# Side-chain changes in a minibinder against an Armatimonadota nuclease family protein

The target is a bifunctional nuclease family protein from Armatimonadota, or possibly one domain of it: MDRERDEFEPDDEREEEGSQLPEDLETPPPFFPTDIGREGFAGTPVAVRVEGVYSTEEAGTIHRFVQLEDDSGRVLPISIGPYEAMAIHIALENSSVSRPLTHDLMKTLLDRVDVELDRVVIDDLWNSTYYAKLYIRKGAEEIEVDCRPSDAIALALRTGSGIFVLDSILESYNEGE

The starting design is a minibinder of 63 residues: QLYRLEIVELEFISPEEARAYLEETYFEDEDGNERPASDFDAEYVDDGGQFFILFLIPLRRRR

Here is the predicted structure of the unmutated complex.
Amino acid sequence: MDRERDEFEPDDEREEEGSQLPEDLETPPPFFPTDIGREGFAGTPVAVRVEGVYSTEEAGTIHRFVQLEDDSGRVLPISIGPYEAMAIHIALENSSVSRPLTHDLMKTLLDRVDVELDRVVIDDLWNSTYYAKLYIRKGAEEIEVDCRPSDAIALALRTGSGIFVLDSILESYNEGE
Amino acid sequence: QLYRLEIVELEFISPEEARAYLEETYFEDEDGNERPASDFDAEYVDDGGQFFILFLIPLRRRR
Repeated sequence: MDRERDEFEPDDEREEEGSQLPEDLETPPPFFPTDIGREGFAGTPVAVRVEGVYSTEEAGTIHRFVQLEDDSGRVLPISIGPYEAMAIHIALENSSVSRPLTHDLMKTLLDRVDVELDRVVIDDLWNSTYYAKLYIRKGAEEIEVDCRPSDAIALALRTGSGIFVLDSILESYNEGE
Repeated sequence: QLYRLEIVELEFISPEEARAYLEETYFEDEDGNERPASDFDAEYVDDGGQFFILFLIPLRRRR
């Protein structure tokens, strides 16, 4: 009963690997709508398709990723969790589920509040993490929403919206052998 | 080792019923042979009372 000591702490810092992210200093502002260009990544959004969802095993650890591919054969693997892998795979296979998954609910919410998902764009890489934006149309208004790429992809597959990656991101990954 | 996923939802099935059901479910292995789902490693996911089995199907590393 006193076993709950700290070591257990949750260490939970599993964040441990995530939690030692850079300090707030000069990290991407949390959810700030920045209109300052991203000096590291700019350029034309390039359409991609979801080639598939895969896992690898390395040192006893399972790593899951979604593979994106553009028309010229450039690829971008994005690490994802098991629930996101399930959501993307189910959408790719057009499989039925007995109750709505999270991304099914998101689509329903968009439909019920009369907005459209115009497209999703993976437009930044910071501290080994990819970032995406949802571009949502409400009437004549366009709304940008920051989003994890996994959620953006899962939602876009359900809505039938285009998935894009900035050319510079695709170039960087495919040249960075 | 690279794997593709196959996913099966199970609805309120006892462990015995789930196993029997999955013995009737087949996936194509890395050599193109149909094998029962029970031959593959799997992860079980309980997502809010919906239960899923995520099978890891080995692939030859290519393409």

The site on the target comprises a strand running from Val53 to Glu57, the neighbouring strand bearing Arg64 and Phe65, a helical face from Pro82 to Ile90, and a loop from Ser96 to Leu101. The binder pairs its first strand with the target's backbone at Ser55 and presents side chains from its first, fourth and fifth strands to the helix and loop.

All structures and outcomes described here come from computational prediction, and no binding was measured. Mutations always refer to the binder, and each variant is compared with the working design, the best found up to that point.

## The strand edge and the Ser98 loop

The first variant combines Leu2Phe and Leu56Asn. Leu2 rests against the target's Phe65, while Leu56, in the fifth strand, only grazes its Ser55 and Ile62. The pair is predicted to be tolerated, with no clear gain, and is not kept. Phe2 lies against target Thr56 instead, and Asn56 hydrogen-bonds to target Ser55, so a lost contact may be offset by new ones.

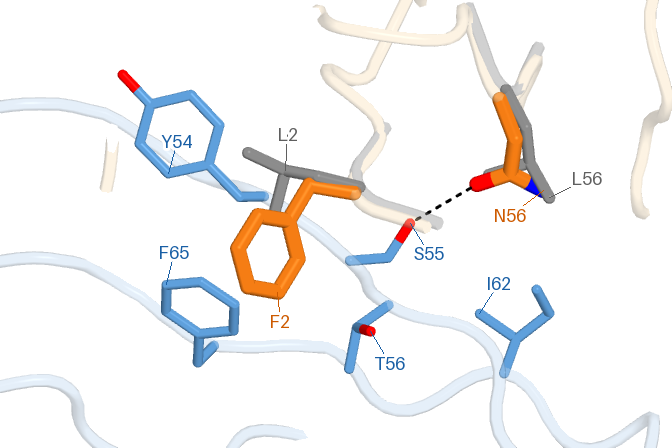
Leu2Phe and Leu56Asn near target Ser55, Thr56 and Phe65, with old side chains in gray, new ones in orange and target residues in blue. Each close-up shows one of several predicted models, with close polar atoms joined by dashes; the description keeps to bonds found in a majority of the models.

Ile7Leu and Glu9Asp both alter the first strand. Ile7 touches the target's Met86 and His89, and Glu9 hydrogen-bonds to the backbone and side chain of its Ser98. This combination is predicted to be damaging and is dropped. The binder cannot be placed reliably on the target, so there are no contacts from which to assign the loss.

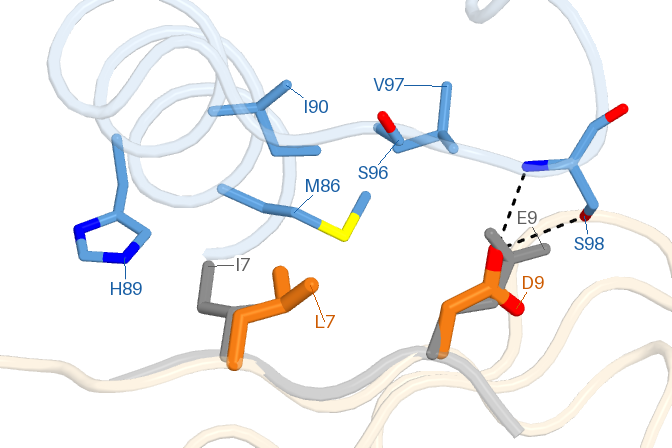
Ile7Leu and Glu9Asp with target Met86, His89 and Ser98.

Asn33Glu adds a negative charge to the third strand, at a residue with no lasting contact with the target. It is predicted to be tolerated but is not adopted. Glu33 also stays clear of the interface, which probably explains the lack of effect.

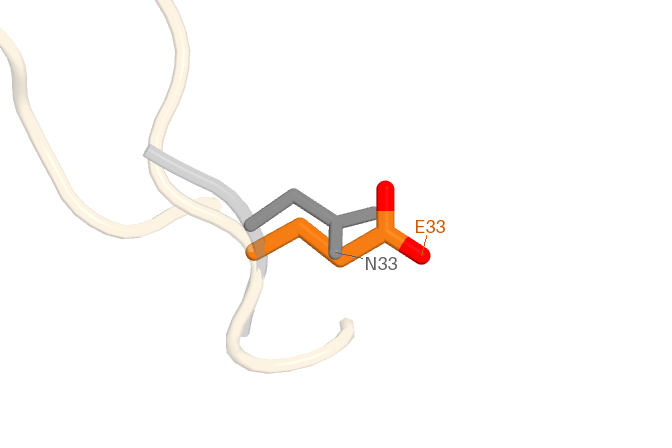
Asn33Glu, with no target residue near enough to draw.

Glu9Lys reverses the charge of the residue bonded to target Ser98, and Glu43Gln neutralizes the fourth-strand residue that forms a salt bridge with target Arg64. The prediction is that together they are damaging, and the starting design stands. No dependable pose emerges. Lysine cannot accept hydrogen bonds as glutamate does, and glutamine cannot form a salt bridge, so either change could be responsible.

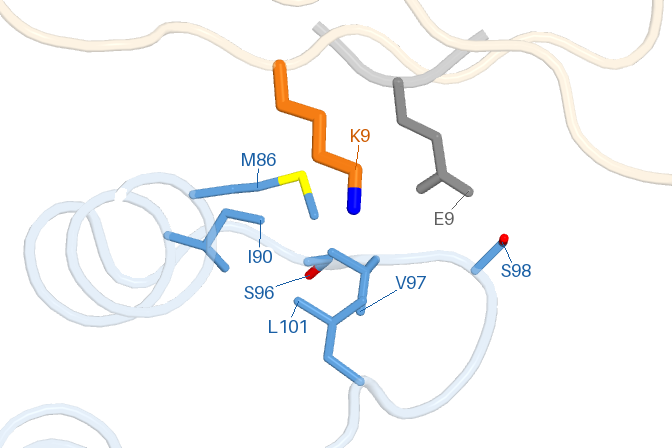
Glu9Lys, laid onto the earlier pose, near target Val97, Ser98 and Leu101.

## The helical face and its surroundings

Val45Leu lengthens a fourth-strand side chain that leans on the target's Tyr83. The mutation is predicted to be advantageous and enters the working design. Leu45 reaches target Pro82 and Met86 as well as Tyr83, and binder Asp47 also meets Met86. The longer side chain appears to cover a nonpolar patch that valine only partly reaches.

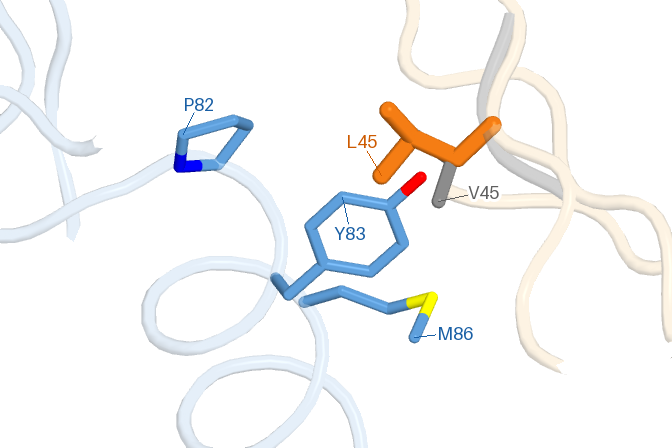
Val45Leu with target Pro82, Tyr83 and Met86.

Tyr3Phe removes a hydroxyl from the residue that pairs with and lies against target Ser55 and hydrogen-bonds to target Glu57. The change is predicted to be tolerated, though it is not retained. The pose shifts and the Glu57 bond disappears, but Phe3 keeps both the backbone pairing and the side-chain contact at Ser55. The hydroxyl therefore seems dispensable.

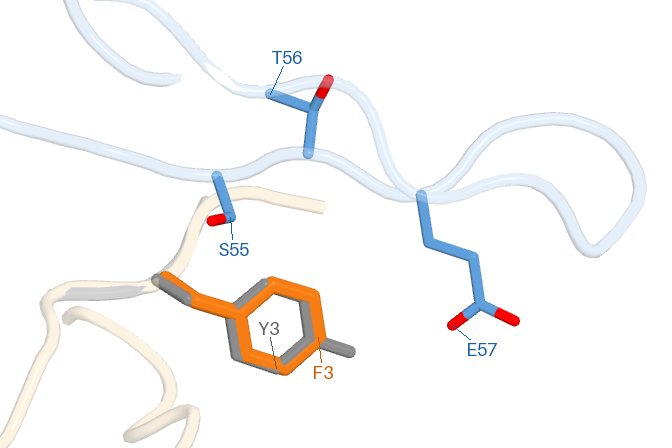
Tyr3Phe beside target Ser55, Thr56 and Glu57.

Asp39Gln removes a charge from a binder loop residue that has no regular partner on the target. The variant is predicted to be neutral and is set aside. Although the pose shifts, Gln39 finds no partner either.

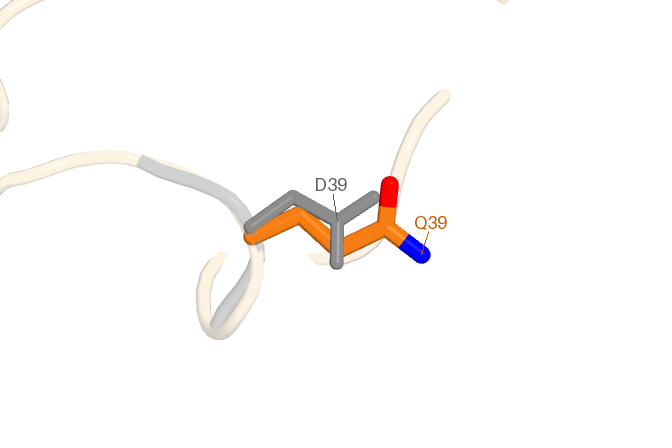
Asp39Gln, with no target residue within drawing range.

Ala37Gly and Asp41Gln change two nearby loop residues, neither in consistent contact with the target. These too are predicted to be tolerated, leaving the working design as it is. Gly37 remains outside the interface, while Gln41 hydrogen-bonds to target Glu57. Such a peripheral bond may add little because it competes with water.

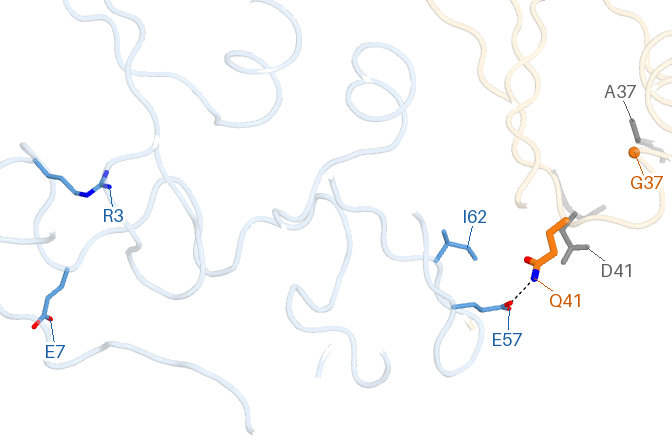
Ala37Gly and Asp41Gln, with target Glu57 and Ile62 among the residues drawn.

Ile7Leu and Leu56Asn are now tried together, replacing the isoleucine against target Met86 and His89 and the leucine that skims target Ser55 and Ile62. The pairing is predicted to be advantageous, and both are carried forward. Leu7 extends its contact to target Ile90, Asn56 hydrogen-bonds to target Ser55, and binder Tyr3 gains contact with target Thr56. Wider coverage of the helix and a polar partner for the serine are both plausible causes, but neither is isolated.

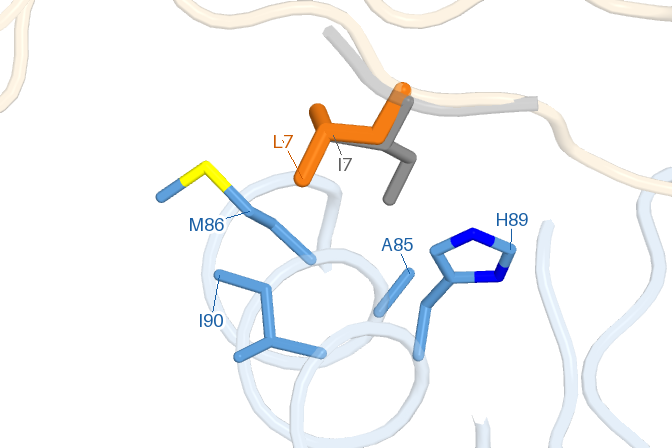
Ile7Leu with target Ala85, Met86, His89 and Ile90.

## The binder's first and fifth strands

Leu2Ile moves the branch point of a side chain that now touches target Tyr54 and Phe65, and Glu9Asp shortens the partner of target Ser98. This variant is predicted to be damaging and is discarded. Ile2 keeps only Tyr54, while Asp9 preserves the hydrogen bonds but no longer nestles against Ser98. Both variants containing Asp9 fare poorly, which suggests that glutamate's length matters, although Asp9 is never tested alone.

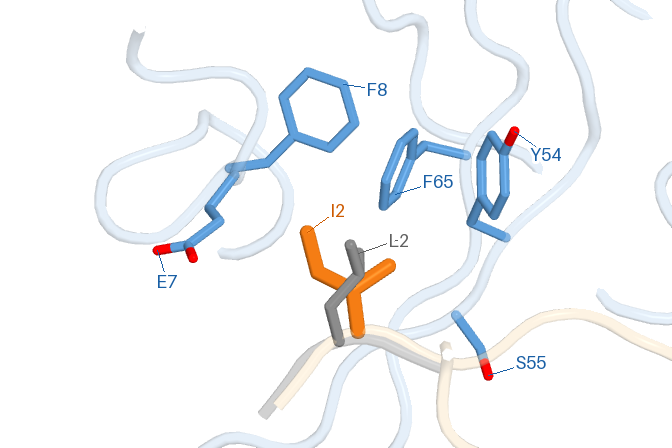
Leu2Ile near target Tyr54, Ser55 and Phe65.

Gln50Ser and Leu54Glu both lie in the fifth strand. Gln50 hydrogen-bonds to target Ser98 and the backbone of Arg99, and lies along Arg99; Leu54 lightly brushes target Arg64 and Pro82. The pair is predicted to be severely damaging and is rejected. Ser50 retains only the Ser98 bond. Glu54 forms a salt bridge with Arg64, but binder Leu45 loses target Pro82 and binder Phe52 loses target Leu101. A charge beside the nonpolar patch may cost more than the salt bridge returns.

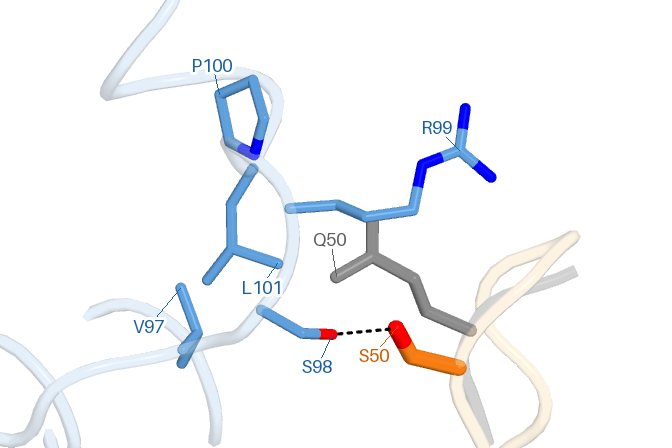
Gln50Ser beside the target loop from Val97 to Leu101.

Gln50Ser is next made alone, shortening the same link to target Ser98 and Arg99. It is predicted to be damaging, though less so than the pair, and Gln50 stays. Ser50 makes only marginal contact with Ser98, and binder Asp47 loses target Tyr83 and Met86. In this background, serine seems too short to hold the loop. The milder loss also implies that Glu54 contributes to the preceding result.

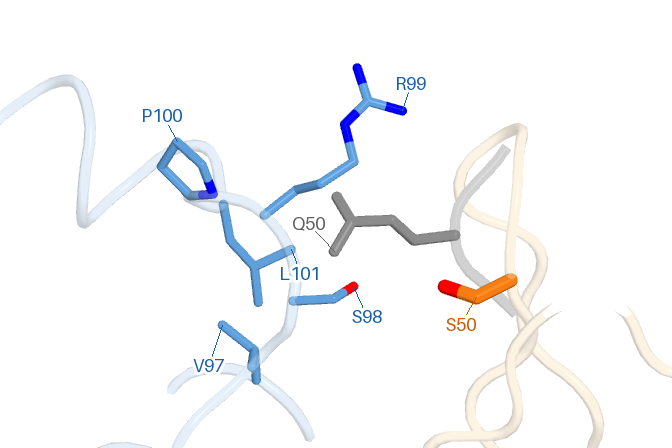
Gln50Ser as a single mutation, with target Ser98, Arg99 and Pro100.

Tyr3Leu replaces the ring that contacts target Ser55, Thr56 and Glu57, while Leu54Glu again alters the residue near target Arg64 and Pro82. Predicted to be damaging, the combination is not kept. Leu3 holds only Ser55, and binder Gln1 loses its backbone pairing with Glu57, which now lies near the like charge of binder Asp41. The salt bridge from Glu54 to Arg64 reappears, again without offsetting the losses.

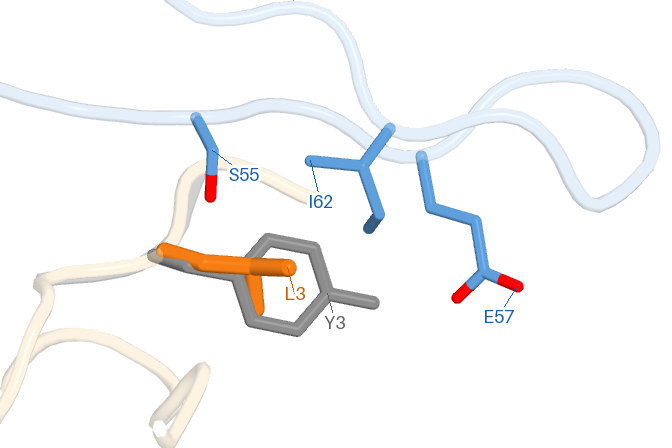
Tyr3Leu with target Ser55, Glu57 and Ile62.

## The helix contact and the binder's outer positions

Leu7Val shrinks the side chain facing target Met86, His89 and Ile90, and Phe51Glu replaces a fifth-strand aromatic that makes no sustained target contact. The result is predicted to be advantageous, and both mutations join the working design. Val7 keeps the same partners, and Glu51 has none. Binder Leu5 gains target Ala85 and His89, and binder Arg4 meets target Tyr54, while binder Leu2 and Tyr3 each give up a contact. Valine suits strands and may let this one settle against the helix, but Glu51 could also contribute.

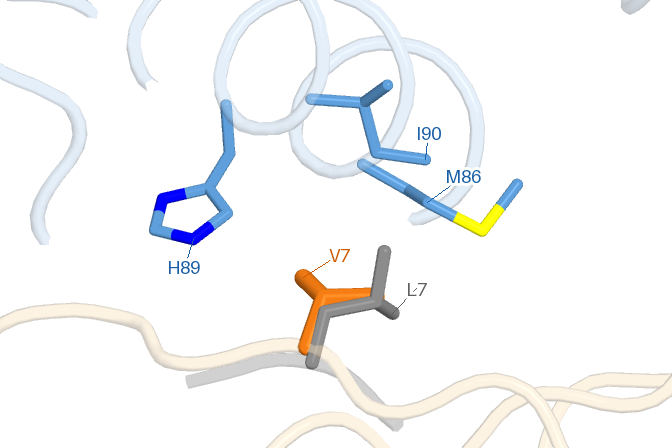
Leu7Val against target Met86, His89 and Ile90.

Asp41Ser and Leu59Val change two loop residues: Asp41 has no persistent partner, and Leu59 rests on target Tyr54. This pair is predicted to be advantageous and is retained. Neither new side chain holds a target contact, but binder Leu2 regains Tyr54 and binder Asn56 adds a hydrogen bond to target Arg64. The benefit may be indirect, perhaps including less negative charge near target Glu57; the contacts do not settle it.

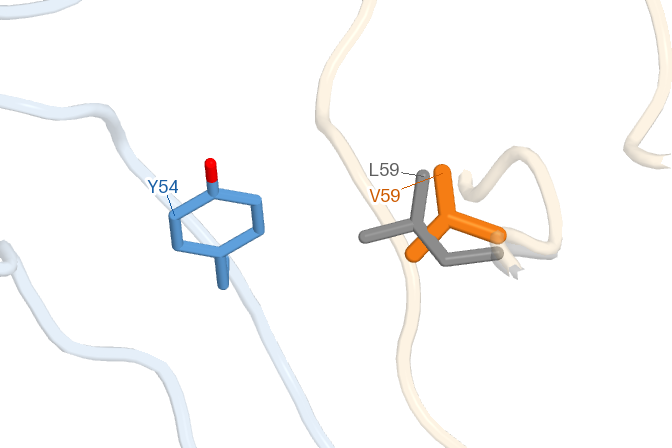
Leu59Val near target Tyr54.

Phe12Gly removes a loop side chain and Asn33Glu revisits the third strand, both at positions that do not consistently meet the target. They are predicted to be tolerated and are not carried forward. Both replacements remain outside the interface, in keeping with the unchanged outcome.

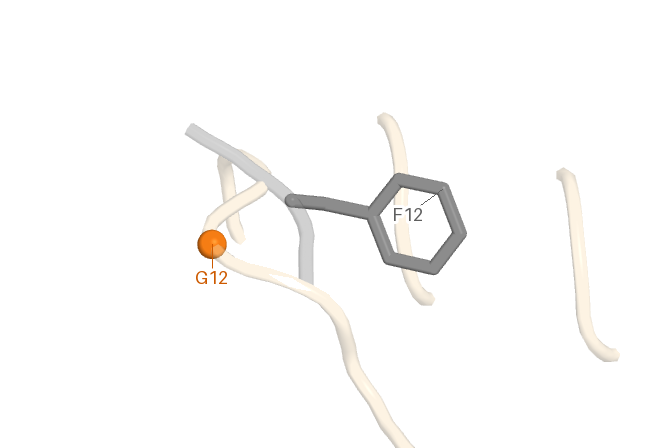
Phe12Gly, with no target residue close enough to show.

## Across the strand, loop and helix

Tyr3Ala and Phe52Leu remove two aromatic rings. Tyr3 lies against target Ser55, and Phe52, in the fifth strand, spans target Met86, Val97 and Leu101. The variant is predicted to be highly damaging, and both rings stay. Ala3 keeps only its backbone pairing, and Leu52 reaches only Met86. Losing the bridge between the target's helix and loop is a likely cause, although the share due to Ala3 is unknown.

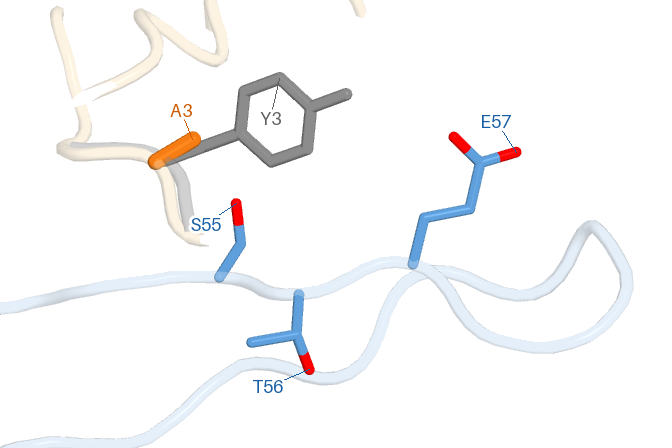
Tyr3Ala beside target Ser55, Thr56 and Glu57.

Glu11Thr changes a loop residue touching target Ser98, and Gln50Ser again shortens the side chain that lies along target Arg99 and bonds to its backbone. Here the changes are predicted to be tolerated, but they are not adopted. Thr11 keeps Ser98 and Ser50 scarcely reaches Arg99, while binder Phe12 meets both and binder Glu9 gains target Val97. These contacts may compensate, so the cost of Ser50 seems to depend on its surroundings.

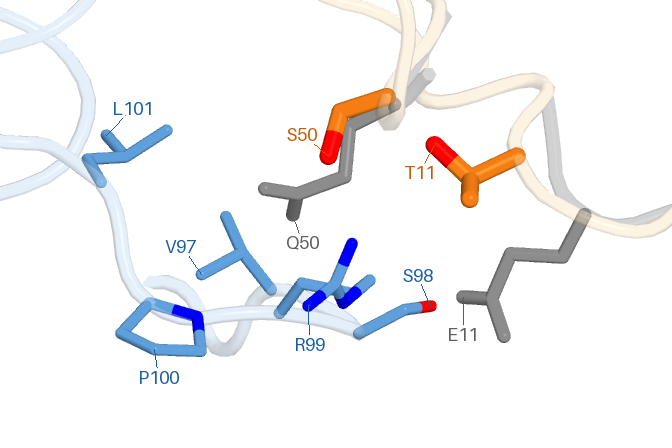
Gln50Ser and Glu11Thr along the target loop from Val97 to Leu101.

Val7Trp enlarges the residue against target Met86 and His89, and Asn56Leu replaces the amide bonded to target Ser55 and Arg64. The two are predicted to be severely damaging and are discarded. Trp7 leaves its helix partners for target Ile90, Ser95 and Val97 and hydrogen-bonds to target Glu93, which also comes near the like charge of binder Glu6. Leu56 touches target Ile62 but loses the hydrogen bonds. Tryptophan is probably too bulky for the original site, though both changes may contribute.

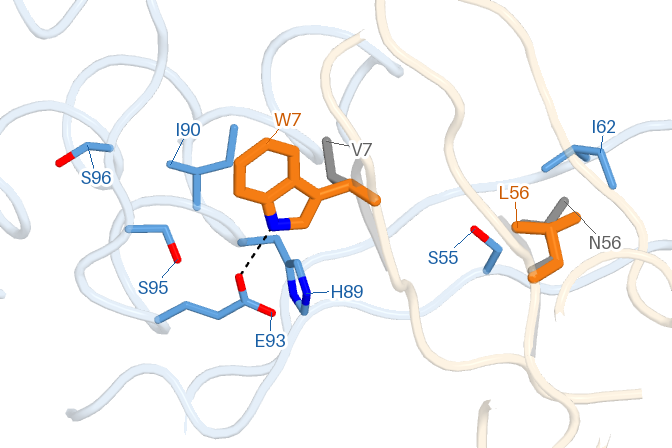
Val7Trp and Asn56Leu with target Ser55, Ile62, His89, Ile90 and Glu93.

## What the target asks of a binder

The best design overall carries Ile7Val, Asp41Ser, Val45Leu, Phe51Glu, Leu56Asn and Leu59Val, and is predicted to be far better than the start, with a confidently modelled interface: QLYRLEVVELEFISPEEARAYLEETYFEDEDGNERPASDFSAEYLDDGGQEFILFNIPVRRRR

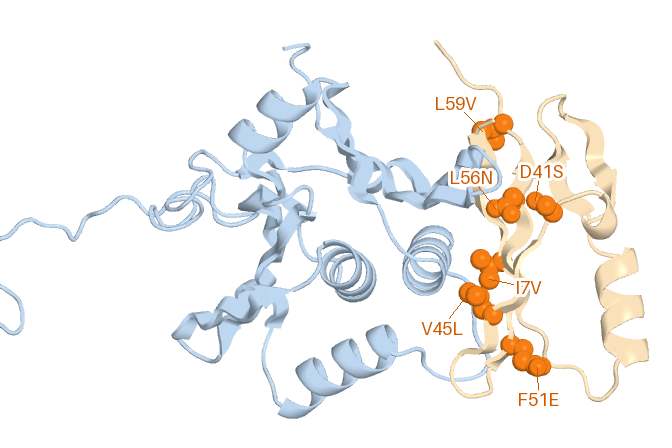
The final complex, with the target in pale blue, the binder in pale orange and side chains that differ from the start as orange spheres.

The predictions favor a binder that covers the target's helix with well-fitted nonpolar side chains. Leucine at binder position 45, the only gain traced to a single mutation, covers target Pro82 and Tyr83. Leu5, a compact aliphatic residue at 7 and Leu54 extend this coverage over target Ala85, Met86 and His89, and Phe52 joins the helix to target Val97 and Leu101.

At the target's strands, the favored arrangement is backbone pairing with Ser55, an aromatic ring at binder position 3, and leucine at 2 against Tyr54 and Phe65. Polar side chains complete the rim: binder Glu9 meets Ser98, Gln50 meets Arg99, Glu43 pairs with Arg64, and Asn56 bonds to Ser55 and Arg64.

The predictions argue against tryptophan at 7, aspartate or lysine at 9, glutamate at 54, and trimming the rings at 3 and 52, although each was tested only alongside another mutation. Serine at 50 is costly unless, it seems, other contacts support the loop. A new hydrogen bond or salt bridge is no guarantee of predicted improvement, especially when nonpolar contact is lost in making it.